# Designing a minibinder for YbeY

Our target is the rRNA maturation RNase YbeY from Candidatus Roizmanbacteria.

Target sequence: MTMLKIYFTSDSRYKIDKKFVKKYLASCWQARNLPSGALSIAFVGSRKARVLAKQYLNDDVEHPILTFPYLSHVRAFPQEKEALQGEIVICYPQVSLYAADKNQEINKVISHFIDHSLTIMASQRQKG

Starting minibinder: NEIERLEKEAARLLKELRKLIKELGGDSEEYLAMAAFLGGDDDDEDLSDEDKAKIRKLARKVRKANIKYNEAKANQ

Backbone model:
């Protein structure tokens, strides 16, 4: 049975349904048969999203989602029960823009962004 | 080979980050996740600005090393 510890962080300005996010993320992680461990998910503003994109992707775009899989973590900590499997960063202003553009609820948009991020996590693990 | 070298470098840096967090009196697992993005939010009153900067700098190296490894593995 897959066990996933989720570290949730958000800018205090955003009204985010933490229960929904953690439940959906854990459910999708299990459905994709991704390994047990820990996962960090953070909701940030536009400025932070641009800083991270510049820093890690070397571009100036406000990315809606940044995904950092940690495929090497097992080697660093082979006996860790809760090895960090990745970090997900979601730009909340981009969630709001998408929701308005698509006339969808915030939680549904967040679920789409999570699905996108986990597709990346899964694909990176299969290319080995 | 190159992929194995990149894996070992990413792992080495992650061990250094965990060691730094532990030396500063933190719970290494929780601080590792928090230091990666937010390091220095409301719950960091026990760490100086200098110590937070050290953690963020090393966390940045860890992420960049993992990106290199992941990209190399994806392209094989």
């Amino acid at each position: 049975m897959t066990m996933l510890k989720i570290y949730f962080t958000s800018d205090s300005r955003y009204k985010i349904d933490k229960k929904f996010v953690k439940k959906y993320l854990a459910s999708c992680w299990q459905a994709r048969n991704l390994p047990s461990g820990a996962l960090s998910i953070a909701f940030v503003g536009s400025r932070k999203a641009r800083v991270l994109a510049k820093q890690y992707l070397n571009d100036d775009v406000e990315h809606p989602i940044l995904t950092f899989p940690y495929l090497s973590h097992v080697r660093a900590f082979p006996q860790e029960k809760e090895a960090l499997q990745g970090e997900i960063v979601i730009c909340y202003p981009q969630v709001s823009l998408y929701a308005a553009d698509k006339n969808q609820e915030i939680n549904k948009v967040i679920s789409h962004f999570i699905d996108h991020s986990l597709t990346i996590m899964a694909s990176q693990r299969q290319k080995g | 080979n190159e992929i194995e070298r990149l894996e070992k470098e990413a792992a080495r840096l992650l061990k250094e980050l965990r060691k730094l967090i532990k030396e500063l009196g933190g719970d290494s697992e929780e601080y590792l996740a928090m230091a990666a993005f937010l390091g220095g939010d409301d719950d960091d009153e026990d760490l100086s600005d200098e110590d937070k900067a050290k953690i963020r700098k090393l966390a940045r190296k860890v992420r960049k090393a993992n990106i290199k490894y992941n990209e190399a593995k994806a392209n094989q």

Nothing here is measured in a lab: both the structures and the effect of each change are computer predictions.

## The target's loop and neighbouring strands

We begin with three swaps in the binder, R18F, E30K and N66H, which together are likely an improvement. On helix 1, R18 forms a salt bridge with target E80. Phenylalanine instead lies against target V74, R75, A76 and L84, and the pose shifts, suggesting that this loop welcomes a ring. K30 gives up the glutamate's contact with target Y7, while H66 stays on target Y70 and trades a hydrogen bond to S72 for one to the L71 backbone. We cannot divide the credit, but this mutant becomes the reference, our best design so far.

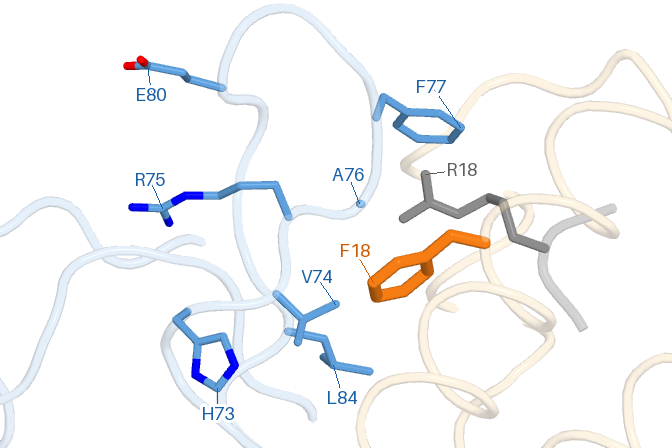
R18F, old side chain gray and new one orange, with target residues including V74, R75, A76, E80 and L84 in blue. These views use one predicted model apiece and draw its polar contacts as dashes; the text follows the consensus of the predictions, so the two can differ.

Against that reference, A11E, L38F and H66Y are predicted to leave binding about unchanged. E11 reaches target V74, which alanine only grazes. On helix 2, F38 keeps just A42 of the leucine's target partners T9, A42 and V44. On helix 3, Y66 holds target Y70 without the backbone hydrogen bond, so that bond seems dispensable here. We keep the reference.

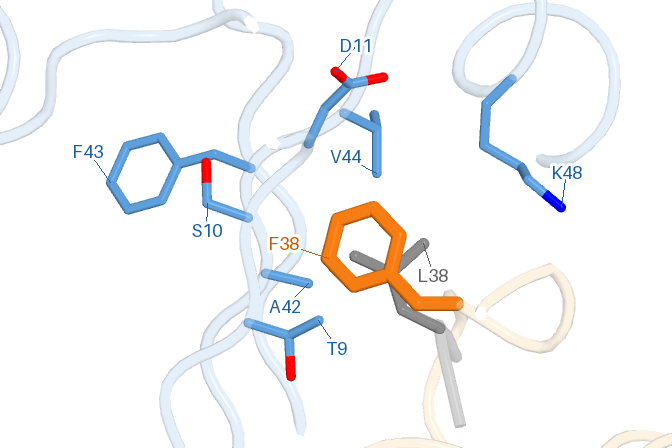
L38F beside target T9, A42, V44 and K48.

For the mutant carrying A36M, V62A and R63Y, predicted affinity falls sharply, and no reliable pose emerges. In the reference, binder A36 sits just at the edge of target S40 and E87, and V62 rests on target Y70. Binder R63 lies against target Y56, F68 and Y70, hydrogen-bonds to Y56 and pairs with E87. Tyrosine cannot supply that positive charge, a plausible cost, though any of the swaps could be responsible.

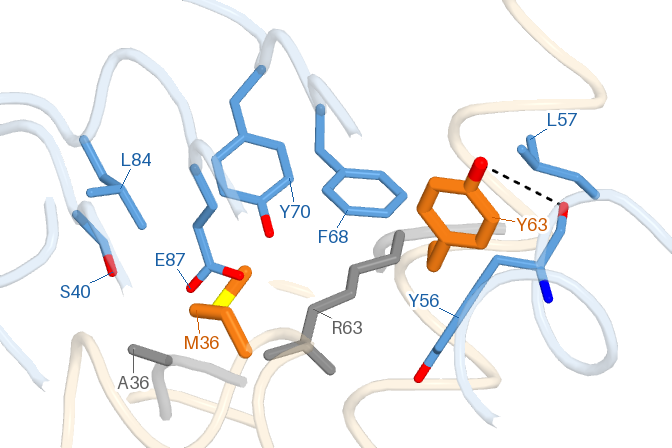
R63Y and A36M among target S40, Y56, F68, Y70 and E87.

Now take A11E, F18R and H66K. This mutant is expected to bind far more weakly than the reference, again without a trustworthy pose. It removes the binder's ring on the target's V74 to A76 stretch and its histidine on target Y70. We have seen E11 tolerated, so suspicion falls on the other two swaps, or on the combination.

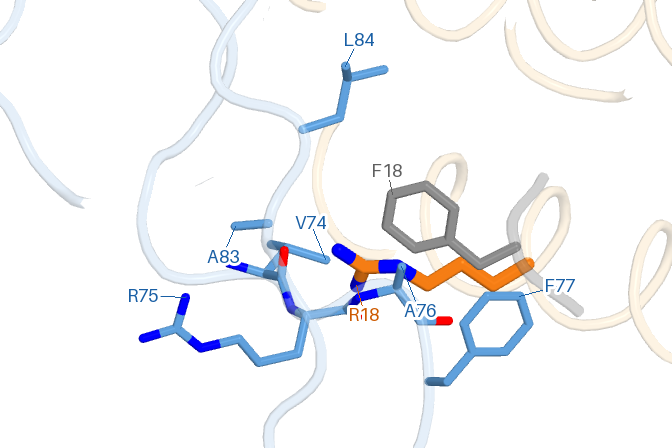
F18R near target V74, R75, A76 and L84, with the mutant laid onto the reference pose.

## Helix 3 and the target's aromatic patch

Relative to the reference, K15R, A36V and N70Q make a poorer binder in the model. R15 loosens the lysine's contact with target V74, and V36 reaches target E87. Q70 still touches target Q124 but loses the asparagine's hydrogen bond to the P69 backbone, perhaps because it is one carbon longer. Binder F37 also slips off target L52 and Y56.

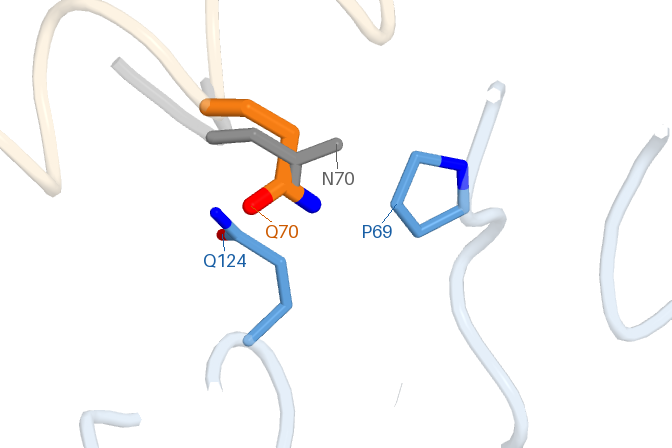
N70Q with target P69 and Q124.

The combination E29D, R63L and K64Q is likely a setback. Binder E29 rests on target Y7; D29 makes a backbone hydrogen bond there and a salt bridge to target K5, but approaches the like-charged E82. Q64 keeps the lysine's contact with target Y56. L63 still covers target Y56, F68 and Y70, yet loses both the hydrogen bond and the E87 salt bridge. Covering those rings may be only half of arginine's job.

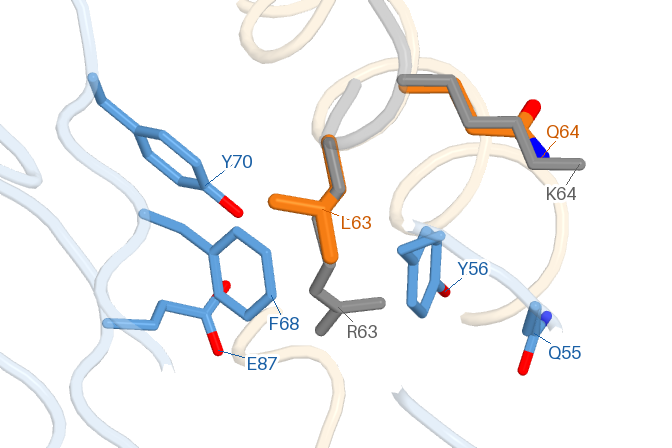
R63L and K64Q beside target Y56, F68, Y70 and E87.

## Helix 2 and the edges of the site

Against the reference, A11E, L32V and F37M are predicted to leave binding much the same. E11 again reaches target V74, and the shorter V32 lets go of target Y7. F37 touches target L52, Y56, F68, E87 and V89, whereas methionine merely brushes E87. The contacts don't explain why so large a loss costs so little. The reference stays.

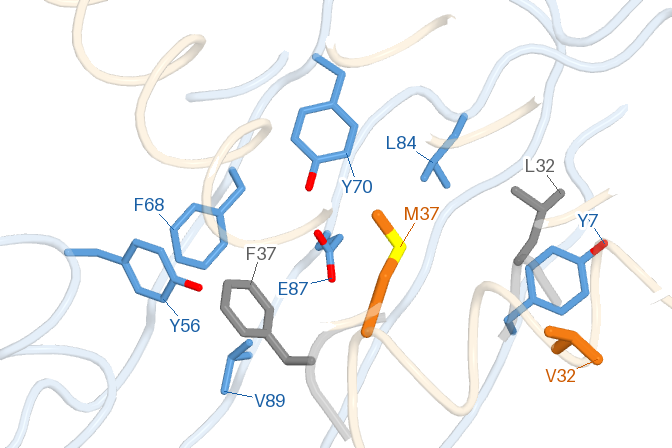
F37M and L32V with target Y7, Y56, F68, E87 and V89.

With K22F, N70H and K73Y, computed affinity falls. F22 touches target F77 just as lysine does. H70 keeps the bond to the target's P69 backbone and adds one to Q124. Y73, however, exchanges lysine's hydrogen bond to the target's Q124 backbone and its contact with K127 for a contact with G128. That exchange may outweigh what histidine adds.

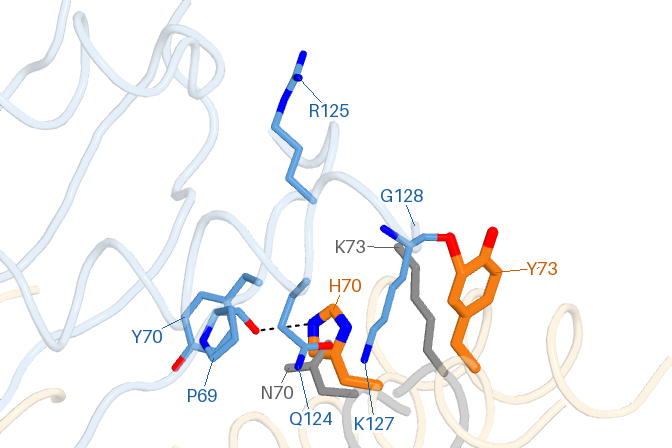
N70H and K73Y near target P69, Q124, K127 and G128.

Consider E7N, L38F and V62Y. This mutant is predicted to bind much more weakly than the reference, and it finds no dependable pose. In the reference, binder E7 touches target L71, L38 lies on the target's strands, and V62 meets target Y70. Since F38 is tolerated in other company, the shortened residue 7 or a crowded tyrosine at 62 seems the likelier trouble.

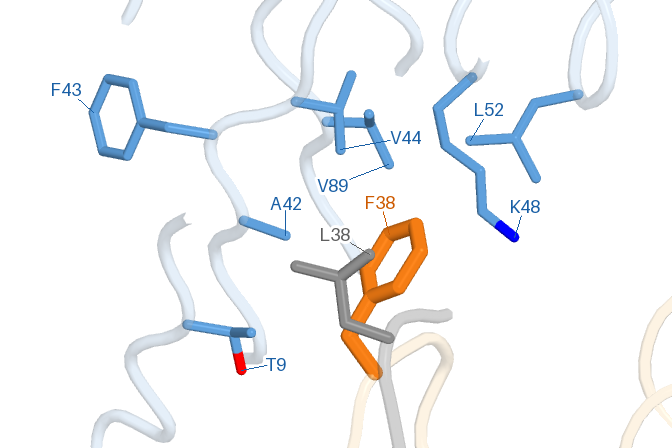
L38F among target T9, A42, V44, K48 and V89.

Relative to the reference, E29M, L38E and R60Y give a roughly equivalent binder in the prediction. M29 adds target L84 to the existing Y7 contact, and Y60 adds target Y56 to Q55. E38 abandons the leucine's packing for a salt bridge with target K48, so this position appears to accept quite different chemistries. None of these swaps is carried forward.

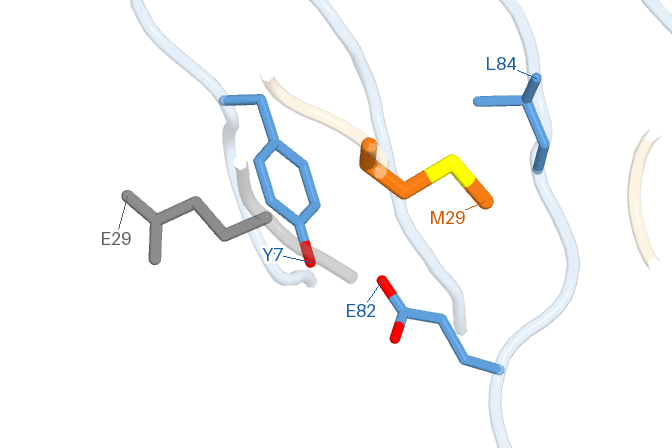
E29M with target Y7, E82 and L84, the old binder laid onto the new pose.

## Helix 1 along the target's loop

Taken together, F18W, F37M and A74E are likely an improvement. As the pose shifts, W18 leaves target V74 and R75, keeps A76 and L84, and adds A38, E82 and A83. It also hydrogen-bonds to the E82 backbone, something tryptophan's ring NH allows and phenylalanine's ring does not. Binder K22 gains a salt bridge to target E82, and K30 now touches target Y7.

M37 retains only target E87, and E74, like the alanine, hardly meets target K127. Tryptophan is thus the most plausible contributor, although it is not tested alone. All three swaps enter the new reference.

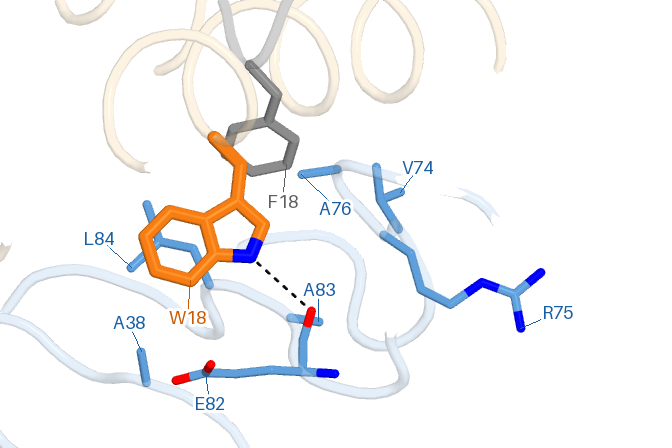
F18W among target A38, V74, A76, E82, A83 and L84.

Against this new reference, W18R, K22E and R60I are predicted to leave a poorer binder. R18 gives up all of tryptophan's contacts for target F77 and K81, and the pose moves. K22 pairs with target E80 and E82, while E22 holds nothing steadily, as we might expect of an acid facing acids. I60 adds target Y56 to Q55, evidently without making up the loss.

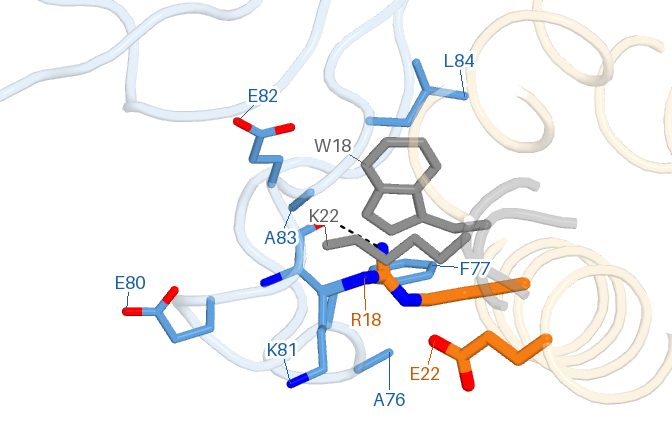
W18R and K22E beside target A76, F77, E80, K81 and E82.

For L14E, A35I and E74P, modelled affinity falls steeply. Binder L14 nestles against target Y70, V74 and L84, but glutamate only skims Y70 and A76; a charge probably suits this nonpolar patch badly. I35 reaches target L84, where alanine only grazes T9, and W18 loses L84 in the shifted pose. P74 remains peripheral, though proline could disturb helix 3.

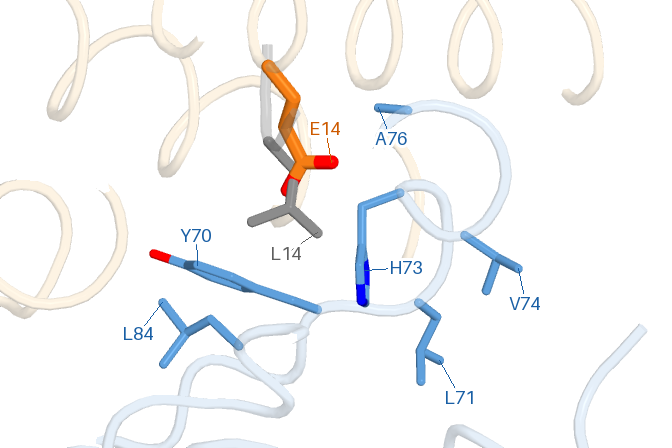
L14E near target Y70, V74, A76 and L84.

We turn to L14M, R63L and H66M. This mutant is expected to bind far more weakly than the reference. M14 keeps target V74 but trades Y70 and L84 for L71. L63 again lacks the bonds to target Y56 and E87, and M66 touches target Y70 and L71 without histidine's backbone bond. The pose shifts too. Nonpolar character alone apparently cannot replace the shapes and polar groups these positions had.

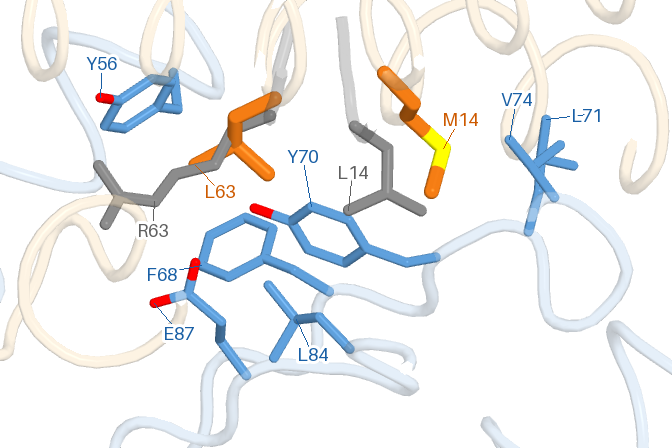
R63L and L14M with target Y56, F68, Y70, V74, L84 and E87.

## The rim of the interface

Relative to the reference, K15L, K64Q and K73H make the binder poorer, by prediction. L15 adds target F77 to the lysine's A76 contact, and Q64 stays on target Y56. H73 loses both the target's Q124 backbone and K127, while binder K30 loses its salt bridge to target E82. Once more, lysine's long reach at 73 may matter.

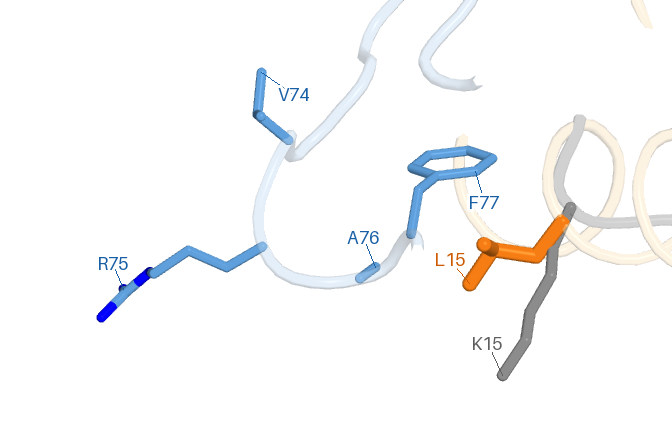
K15L beside target V74, R75, A76 and F77.

A mutant with A11Q, W18R and N70Y is likely a setback. Q11 makes contact with target L71 and A76, more than alanine manages. Y70 in the binder keeps target Q124 and adds a bond to the P69 backbone. But R18 leaves tryptophan's site for target F77 and E80, and in the shifted pose binder K22 and K30 both lose target E82. Arginine's salt bridge to E80 looks like poor compensation.

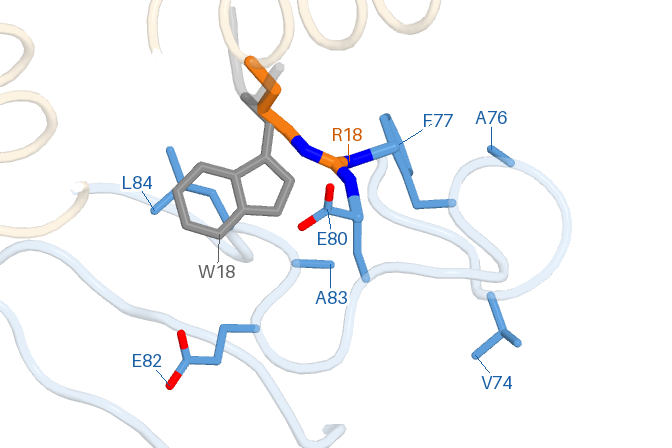
W18R among target A76, F77, E80, E82 and L84.

Against the reference, K30Y, R60E and K64A are predicted to weaken binding. Y30 stays on target Y7 and avoids the like-charged K5, but forfeits the E82 salt bridge. E60 and A64 largely withdraw from target Q55 and Y56, respectively. Each swap removes a long, positive side chain, so lost packing and lost charge are hard to separate.

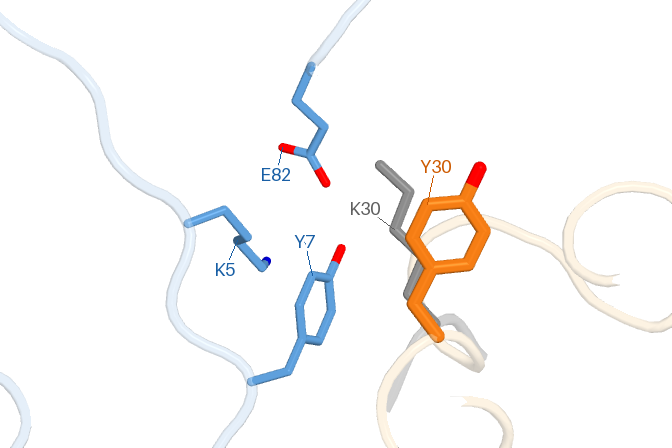
K30Y with target K5, Y7 and E82.

With E7Y, I21Y and N70F, predicted affinity drops sharply, and the model cannot place the binder with confidence. In the reference, binder E7 touches target L71, N70 touches target Q124, and I21 has no lasting target contact. Three new rings might crowd the interface or disturb the binder's fold, but we have no contacts to tell us.

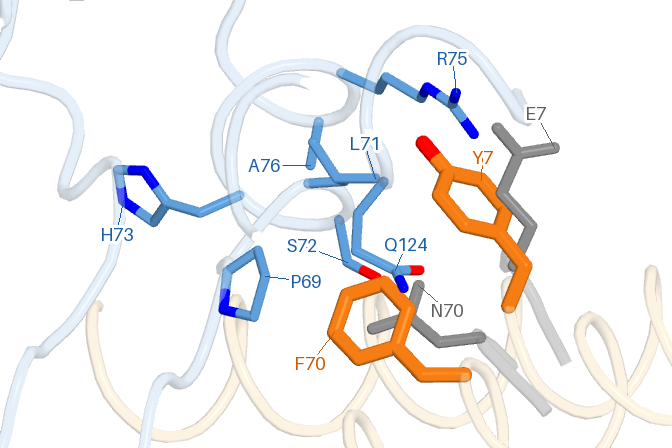
N70F and E7Y near target P69, L71, S72 and Q124.

## What YbeY asks of a binder

The best design overall carries R18W, E30K, F37M, N66H and A74E. It is predicted to bind far better than the start, with a confidently modelled interface.

Final sequence: NEIERLEKEAARLLKELWKLIKELGGDSEKYLAMAAMLGGDDDDEDLSDEDKAKIRKLARKVRKAHIKYNEAKENQ

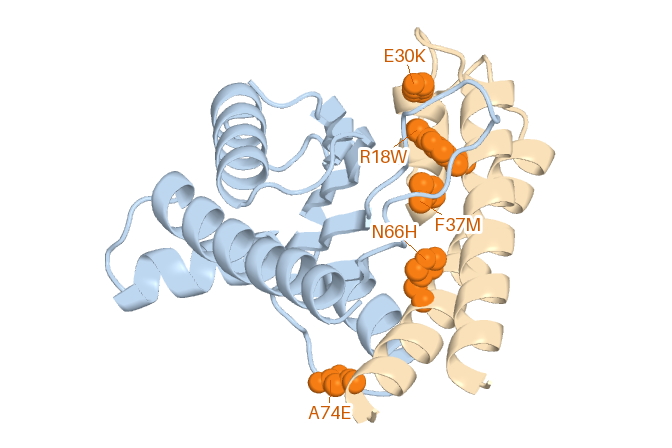
The final complex, target pale blue and binder pale orange, with side chains that differ from the start shown as orange spheres.

Because the swaps come in groups, what we learn about single positions is inference. On the binder's helix 1, the predictions favor a large aromatic at 18, best of all tryptophan, against target A76, A83 and L84 and bonded to the E82 backbone. They favor leucine at 14 on the neighbouring nonpolar patch, and lysines at 22 and 30 facing the target's acidic loop.

On helix 3, they favor arginine at 63, which both lies on target Y56 and F68 and pairs with E87. Around it, they favor V62 and a ring at 66 on target Y70, K64 and I67 on target Y56, and N70 and K73 at target Q124. Binder positions 11, 37 and 38 appear more forgiving.

The predictions argue against acids at binder positions 14 and 22, arginine at 18, uncharged residues at 63, and replacing E7, V62, N70 or K73 with the side chains tried here. Extra contacts elsewhere do not appear to make up for losing the packing and charge pairing at the main anchors.